The target is ribonuclease Z from Flavobacterium, or possibly one domain of it. The site centers on an acidic helix with a stripe of hydrophobic side chains, beside a patch of strands and loops. The starting binder is a helical miniprotein of 89 residues that lays its first and third helices against this surface. All structures and binding outcomes here are predicted by computation, and none is measured.

Target sequence: MKVEAHGHTNILKDTQGDLTAFIMKVSHEHKSFSDKNLVVDLSAHQSLTKKHLIEFTPLCRMHSKGKKSFVIVCENVNFTEMPKELVVVPTRQEALDLIEMDEIERDLGF

Starting binder: DEEEEEEEAASAVVKILLELALKILEKLIKMLAELGVEESYRELAEKIKRRVERAARSKDSREARRFIREQLKTIRSLAEVVKEAEENQ

Structure prediction before any mutation:
């Protein structure tokens, strides 16, 4: 797992190719990540499906309790087929743009 | 087809970004008026909101995405004006 800090956001990239192990590691170490927005970068994976991404739901719920954004970067998955609570975008830049708006929204008291 | 799915995902993200931008701008306009800050800030927020509304009706998602990214810095600055005005009450 590679961790990149970007302002108020940590970008976590899976480098091992085992999503279940990745989710378990981030969930186990979540206290270390709970104070920032999270981008889960799955761009190294080529054949992910809706079923794979739904496995992130418990982690997303745990992170959202701290009122920080949780965004998945994954190409080739239809965002509209995901549960509402899972935000999936095709690129890192779109994830960062969305997080910026989430932060503005929170700053204004939504 | 993976390319078609990728384009649909990008379009869906643009719709979310435009809707969030409108929600934020509506709040900013209200708060700028209520806090009595210089009117030019509210006028700028209203101008951006009208352009976002036009972009939301466009089918050119690439242009809309570029437009929103260009406005993020200004929207952030307007939010900071609001926060500073609230802190000085």
């Amino acid at each position: 797992m590679k961790v990149e800090a970007h302002g108020h956001t940590n970008i976590l990239k899976d480098t091992q190719g085992d999503l279940t192990a990745f989710i378990m590691k981030v969930s186990h170490e979540h206290k270390s990540f709970s104070d920032k927005n999270l981008v889960v970068d799955l761009s190294a994976h080529q054949s992910l499906t809706k079923k794979h991404l739904i496995e992130f739901t418990p982690l997303c719920r745990m992170h959202s309790k701290g009122k920080k954004s949780f965004v998945i970067v994954c190409e080739n998955v239809n965002f509209t087929e995901m549960p509402k609570e899972l935000v999936v975008v095709p690129t890192r830049q779109e994830a960062l743009d969305l997080i910026e708006m989430d932060e503005i929204e929170r700053d204004l008291g939504f | 087809d993976e390319e078609e799915e990728e384009e649909e995902a990008a379009s869906a993200v643009v719709k979310i970004l435009l809707e969030l931008a409108l929600k934020i701008l509506e709040k900013l306009i209200k708060m700028l008026a209520e806090l009595g800050v210089e009117e030019s800030y509210r006028e700028l927020a209203e101008k951006i909101k009208r352009r976002v509304e036009r972009a939301a009706r466009s089918k050119d998602s690439r242009e809309a995405r570029r437009f929103i990214r260009e406005q993020l810095k200004t929207i952030r600055s307007l939010a900071e004006v609001v926060k500073e005005a609230e802190e000085n009450q």

Each variant adds mutations to the current lead, initially the starting binder, and is compared with it. Mutations always refer to the binder.

## Variant 1: positions 69 and 79

What do R69L and A79G do in helix 3?

Result: Predicted binding is sharply reduced, and no reliable complex emerges. Binder Arg69 originally rests on target Gln93 and forms a salt bridge with Asp97, which leucine cannot do. Glycine may also destabilize the helix where Ala79 grazes target Ile104 and Leu108.

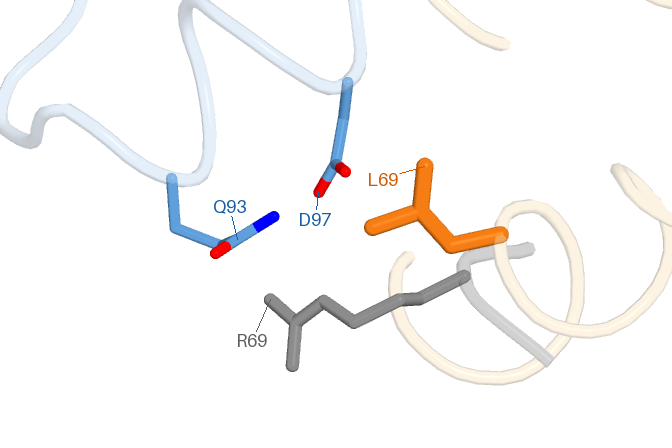
R69L near target Gln93 and Asp97, with the old side chain gray, the new one orange and target residues blue. These views use one predicted model apiece and draw its polar contacts as dashes; the text follows the consensus of the predictions, so the two can differ.

## Variant 2: positions 6 and 23

How do E6V and K23R fare in helix 1?

Result: Predicted binding is essentially unchanged, so the lead stays. Arginine preserves Lys23's salt bridge to target Glu105, though not its packing on Glu105 and Phe110. Valine gives up only a glancing contact with target Asn76.

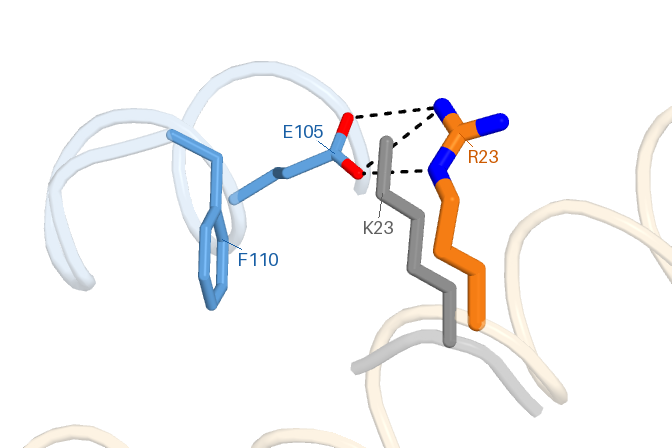
K23R beside target Glu105 and Phe110.

## Variant 3: positions 21, 72 and 76

What happens with A21V in helix 1, plus L72N and R76H in helix 3?

Result: The calculation strongly disfavors them. His76 still rests on target Ile104 but loses arginine's salt bridges to Glu100, Glu103 and Asp107, a likely cost on so acidic a surface. Binder Asn72 loses packing on target Asp97, while both it and Val21 still touch target Met101.

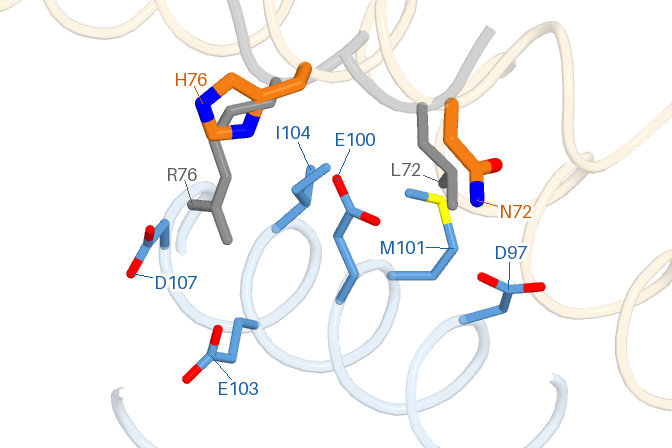
R76H and L72N facing target Asp97, Glu100, Met101, Glu103, Ile104 and Asp107.

## Variant 4: positions 21 and 27

How does helix 1 respond to A21R and K27V?

Result: This variant is much less likely to bind, by the model. Arg21 gains a salt bridge to target Asp97, but binder Leu17 and Leu20 lose contact with target Met101, suggesting that the larger side chain disrupts packing. Binder Val27 keeps target Phe110 but no longer reaches Leu108.

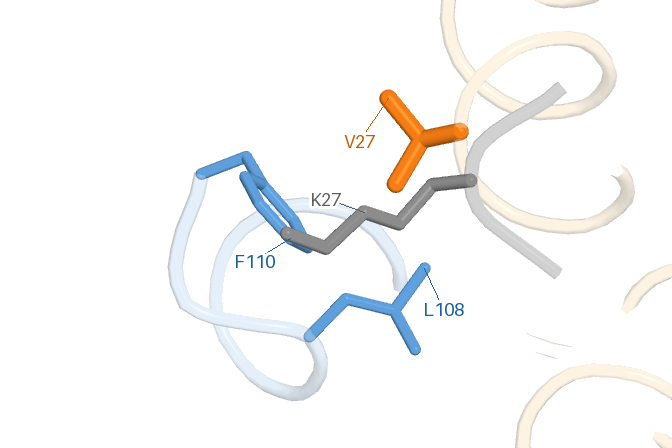
K27V beside target Leu108 and Phe110.

## Variant 5: positions 17 and 28

What follows from L17H and L28K in helix 1?

Result: Predicted binding falls steeply, with no dependable pose. In the lead, Leu17 sits against target Asp97, Leu98 and Met101, and Leu28 against target Leu108. Polar replacements plausibly suit this hydrophobic stripe poorly, though their effects cannot be separated.

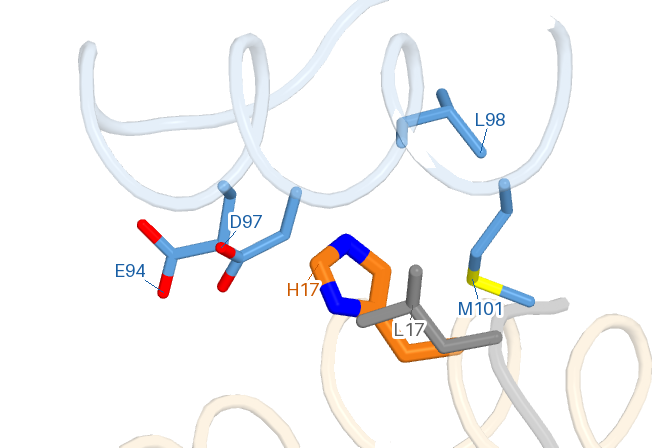
L17H among target Glu94, Asp97, Leu98 and Met101.

## Variant 6: positions 5 and 10

What do E5N and A10H bring to the start of helix 1?

Result: Predicted binding is improved, and this becomes the current lead. The old residues graze target Asn76 and Glu94, respectively, and neither replacement makes a steady contact here. Binder Ala12 gains packing on target Phe79. Shedding negative charge near an acidic target may help, but the contacts explain little.

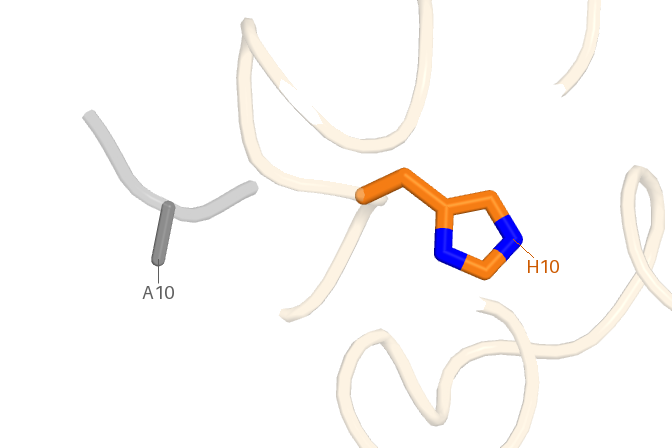
A10H, with the old binder laid onto the new pose and no target residue close enough to draw.

## Variant 7: positions 2, 6 and 41

How about E2N and E6V in helix 1, with Y41H in helix 2?

Result: The calculation favors this set, and all three mutations carry forward. Previously none of these positions holds a steady contact. Now Val6 packs on target Glu75 and Asn2 brushes target Asn76, while His41 stays uninvolved.

Nearby, binder Asn5 hydrogen-bonds to the backbone of target Val77, and binder Ala9 meets target Phe79. The helix seems to settle against the loops, although E6V brought no gain in variant 2.

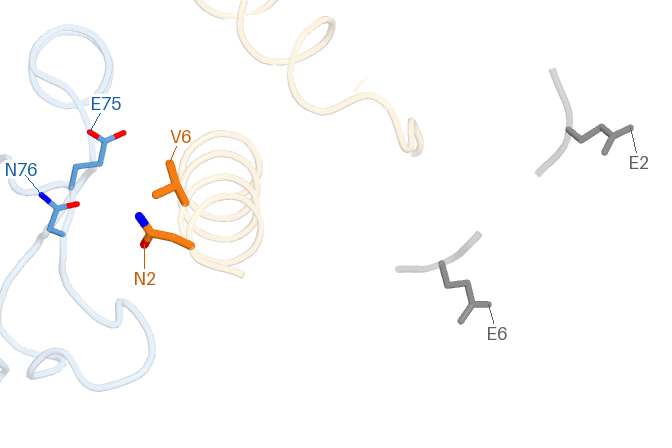
E6V and E2N near target Glu75 and Asn76, with the old binder laid onto the new pose.

## Variant 8: positions 27 and 83

What does reversing charge with K27E and K83E do?

Result: The model sees little difference, and the lead stands. The lysines' hydrogen bonds to the backbone of target Leu108 and Asp107 disappear, and binder Glu83 sits near the like-charged Asp107. Binder Glu27 still packs on target Phe110. These peripheral hydrogen bonds appear dispensable.

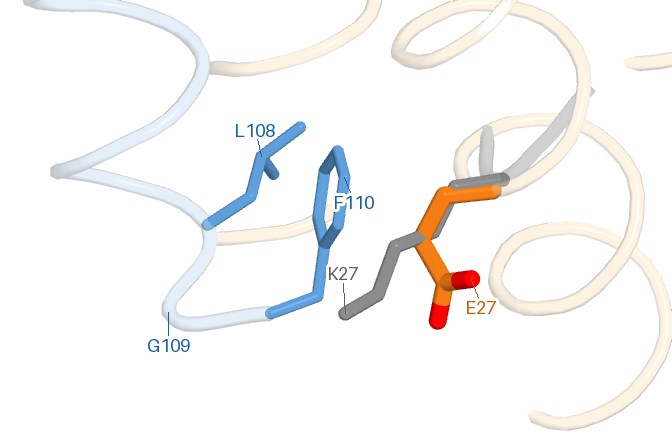
K27E beside target Leu108, Gly109 and Phe110.

## Variant 9: positions 9 and 20

How do A9G and L20F play out in helix 1?

Result: The pair is less likely to bind, by the model. Binder Phe20 extends from target Met101 to Asp102 and Glu105, but Gly9 loses alanine's packing on target Phe79 and Pro90. Binder Asn5 and His10 lose their hydrogen bonds too, so the helix's start may be loosening.

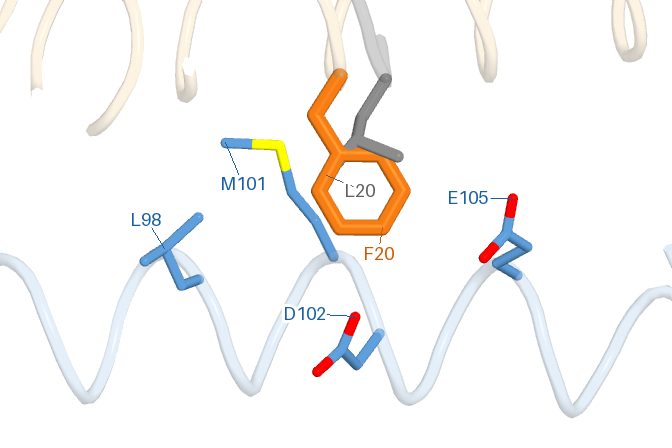
L20F among target Leu98, Met101, Asp102 and Glu105.

## Variant 10: positions 28 and 31

What comes of L28A and M31I, late in helix 1?

Result: Predicted binding is about the same, and neither mutation is kept. Both positions lose touch with target Leu108, which binder Val82 now packs against, perhaps compensating. Leu28 thus looks replaceable, at least by alanine.

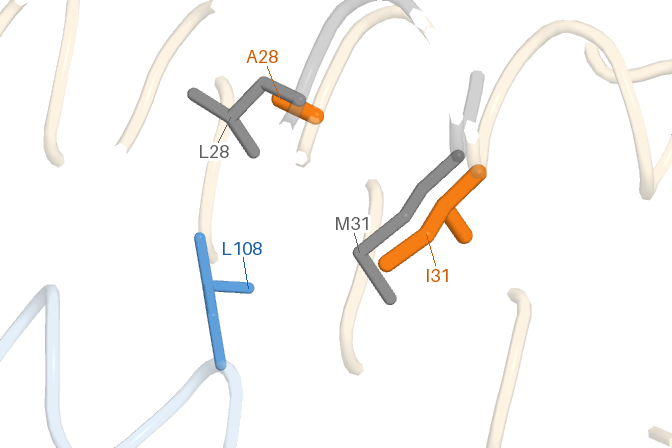
L28A and M31I near target Leu108.

## Variant 11: positions 9, 17 and 21

What happens when A9L, L17D and A21V share helix 1?

Result: They are heavily disfavored by the calculation. Leu9 adds contact with target Glu75, and Val21 packs more closely on target Met101. However, binder Asp17 abandons leucine's packing on target Asp97 and Leu98 and brings negative charge near Glu94. That mismatch is a likely contributor.

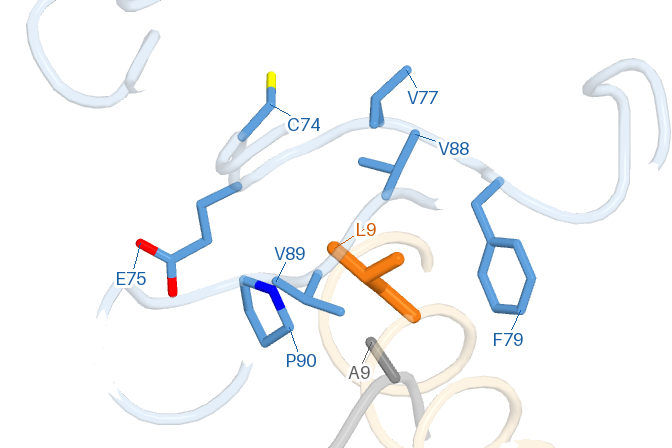
A9L near target Glu75, Val77, Phe79, Val89 and Pro90.

## Variant 12: positions 9, 10 and 72

How do A9I and H10Y combine with L72N?

Result: Predicted binding is greatly reduced. Ile9 trades target Phe79 for Asn78, and Tyr10 packs on target Pro90 and Thr91 but loses histidine's hydrogen bond to Glu94. In helix 3, Asn72 keeps target Glu100 while losing Asp97 and Met101. Any of these could matter.

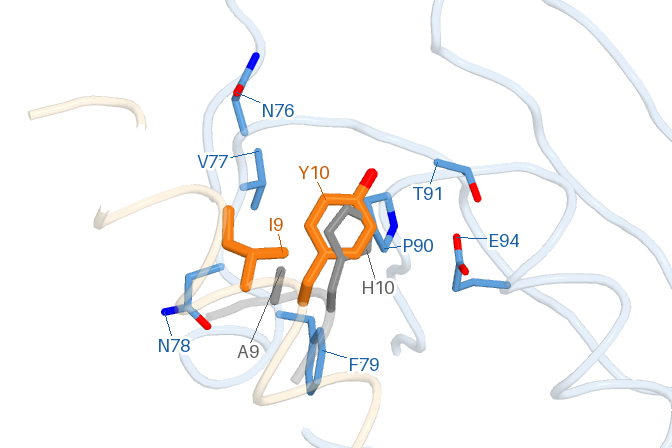
H10Y and A9I near target Asn78, Phe79, Pro90, Thr91 and Glu94.

## Variant 13: positions 9, 10 and 65

What about the polar set A9Q, H10S and R65Q?

Result: By the model, binding becomes less likely. Gln9 leaves target Phe79 and Pro90 to hydrogen-bond with the backbone of Asn76 and Val77. Binder Ser10 only grazes target Pro90 and Glu94, while binder Gln65 gains packing on Glu94. The new hydrogen bonds apparently do not repay the lost contacts.

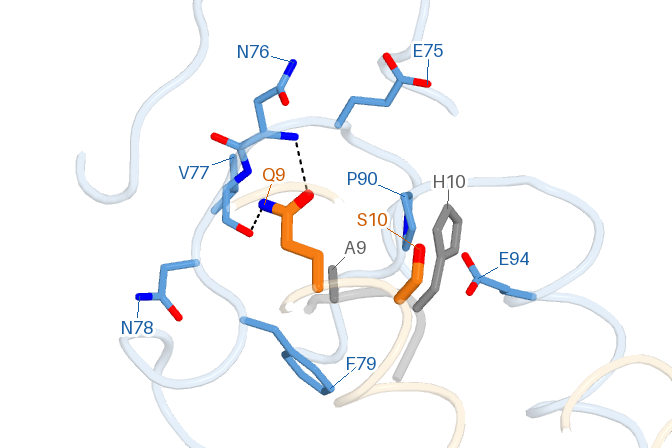
A9Q and H10S near target Asn76, Val77, Phe79, Pro90 and Glu94.

## Variant 14: positions 9 and 65

Where do A9M and R65N leave the design?

Result: Predicted binding holds level, so the lead is retained. Met9 spreads across target Val77, Phe79, Val88, Val89 and Pro90, but binder Asn5 loses its backbone hydrogen bond, possibly offsetting the extra packing. Position 65 remains a marginal contact in helix 3.

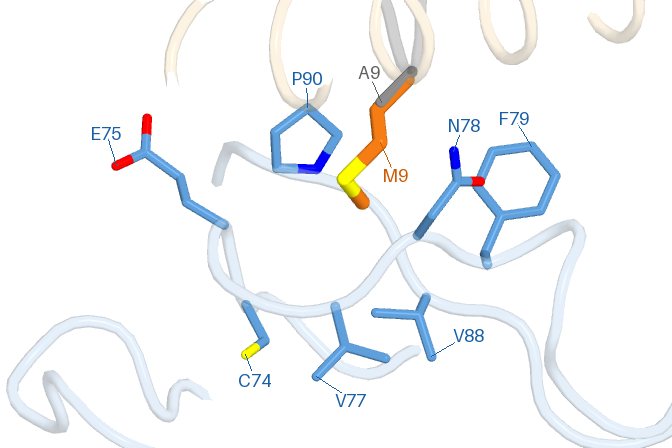
A9M among target Val77, Phe79, Val88 and Pro90.

## Variant 15: positions 10 and 72

What do the smaller side chains of H10S and L72A do?

Result: The design is far less likely to bind, by the model. Ser10 keeps a hydrogen bond to target Glu94 but loses packing there and on Pro90. Binder Ala72 scarcely reaches the target helix, where leucine covers Asp97, Glu100 and Met101. Both positions seem to benefit from bulk.

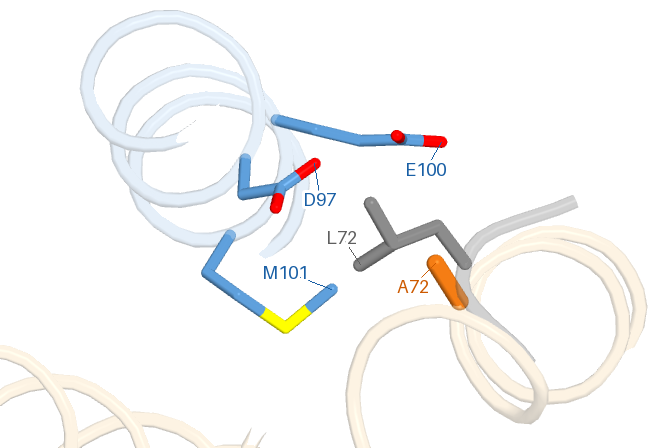
L72A facing target Asp97, Glu100 and Met101.

## Variant 16: positions 9 and 20

How does helix 1 take A9M with L20M?

Result: Predicted binding is improved, making this the current lead. Met9 packs on target Val77, Asn78, Val89 and Pro90, while Met20 keeps target Met101 and adds Asp102. Flexible methionines may mold well to these surfaces. Variant 14 hints that L20M matters, but its R65N clouds the comparison.

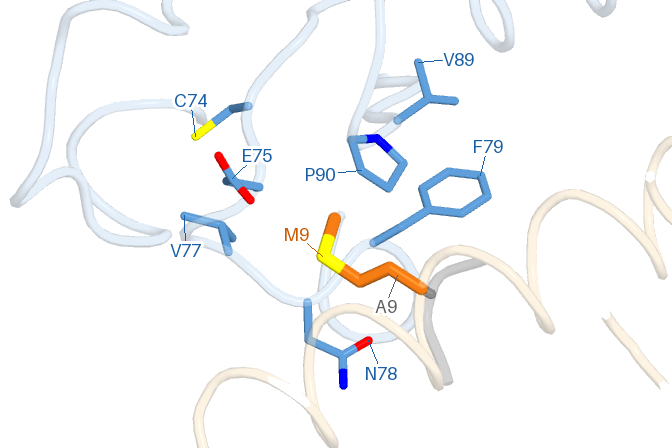
A9M among target Val77, Asn78, Val89 and Pro90.

## Variant 17: positions 50 and 62

What is the effect of R50K in helix 2 and R62E in helix 3?

Result: The calculation is largely indifferent, and the lead stays. Neither position steadily contacts the target before or after, which probably explains why even a charge reversal is tolerated.

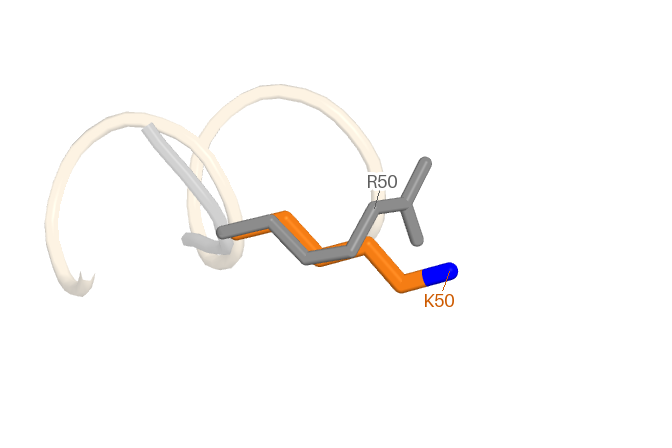
R50K, with no target residue close enough to draw.

## Variant 18: positions 68, 72 and 76

How does helix 3 handle I68V, L72Q and R76E?

Result: Predicted binding is reduced. Val68 no longer reaches target Met101, although Gln72 keeps packing there and hydrogen-bonds to the backbone of target Asp97. Binder Glu76 replaces arginine's salt bridges with a like charge near target Glu100, probably the most costly change.

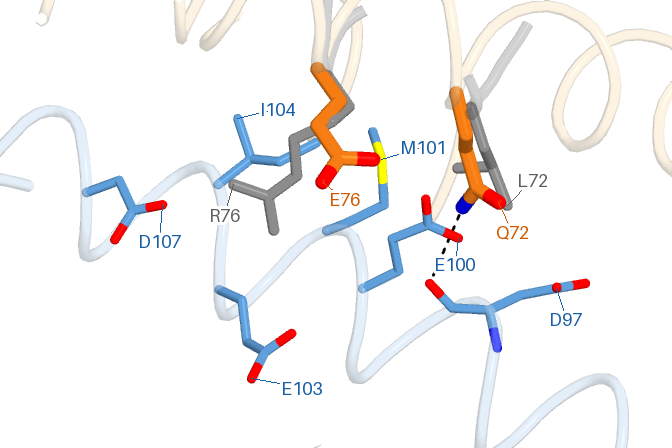
L72Q and R76E facing target Asp97, Glu100, Met101, Glu103, Ile104 and Asp107.

## What this target wants

The best design is variant 16, carrying E2N, E5N, E6V, A9M, A10H, L20M and Y41H. Its interface is modelled confidently, and its predicted binding is far better than the starting binder's.

Final binder: DNEENVEEMHSAVVKILLEMALKILEKLIKMLAELGVEESHRELAEKIKRRVERAARSKDSREARRFIREQLKTIRSLAEVVKEAEENQ

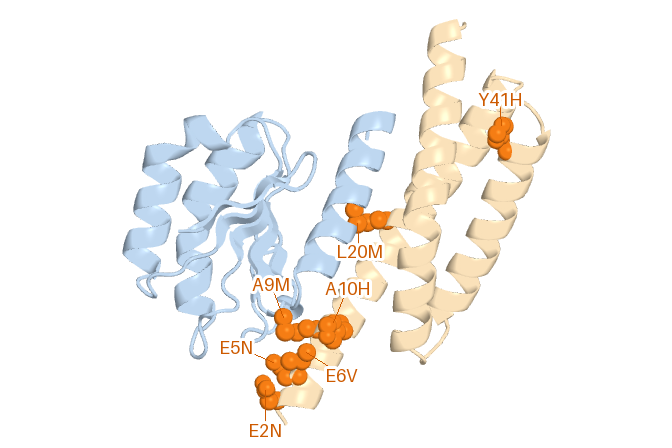
The final complex, with the target pale blue, the binder pale orange and side chains that differ from the start as orange spheres.

The predictions favor hydrophobic cover for the target's Leu98, Met101 and Ile104, supplied by binder Leu17, Met20, Ile24, Ile68, Leu72 and Ile75. Alongside it, they favor positive charge: binder Arg69 against target Asp97, and binder Arg76 against target Glu100, Glu103 and Asp107. Early in helix 1, they favor fewer acidic residues, methionine at position 9 (paired with Met20) for the target's Val77, Val89 and Pro90, and histidine at position 10 for target Glu94.

Because mutations come in groups, the warnings are inferences. The predictions argue against polar residues at binder position 17, small or polar ones at 72, enlarging Ala21, and replacing Arg69 or Arg76. Binder positions 27, 28, 31 and 83 at the edge, and 50 and 62 outside the interface, appear more forgiving.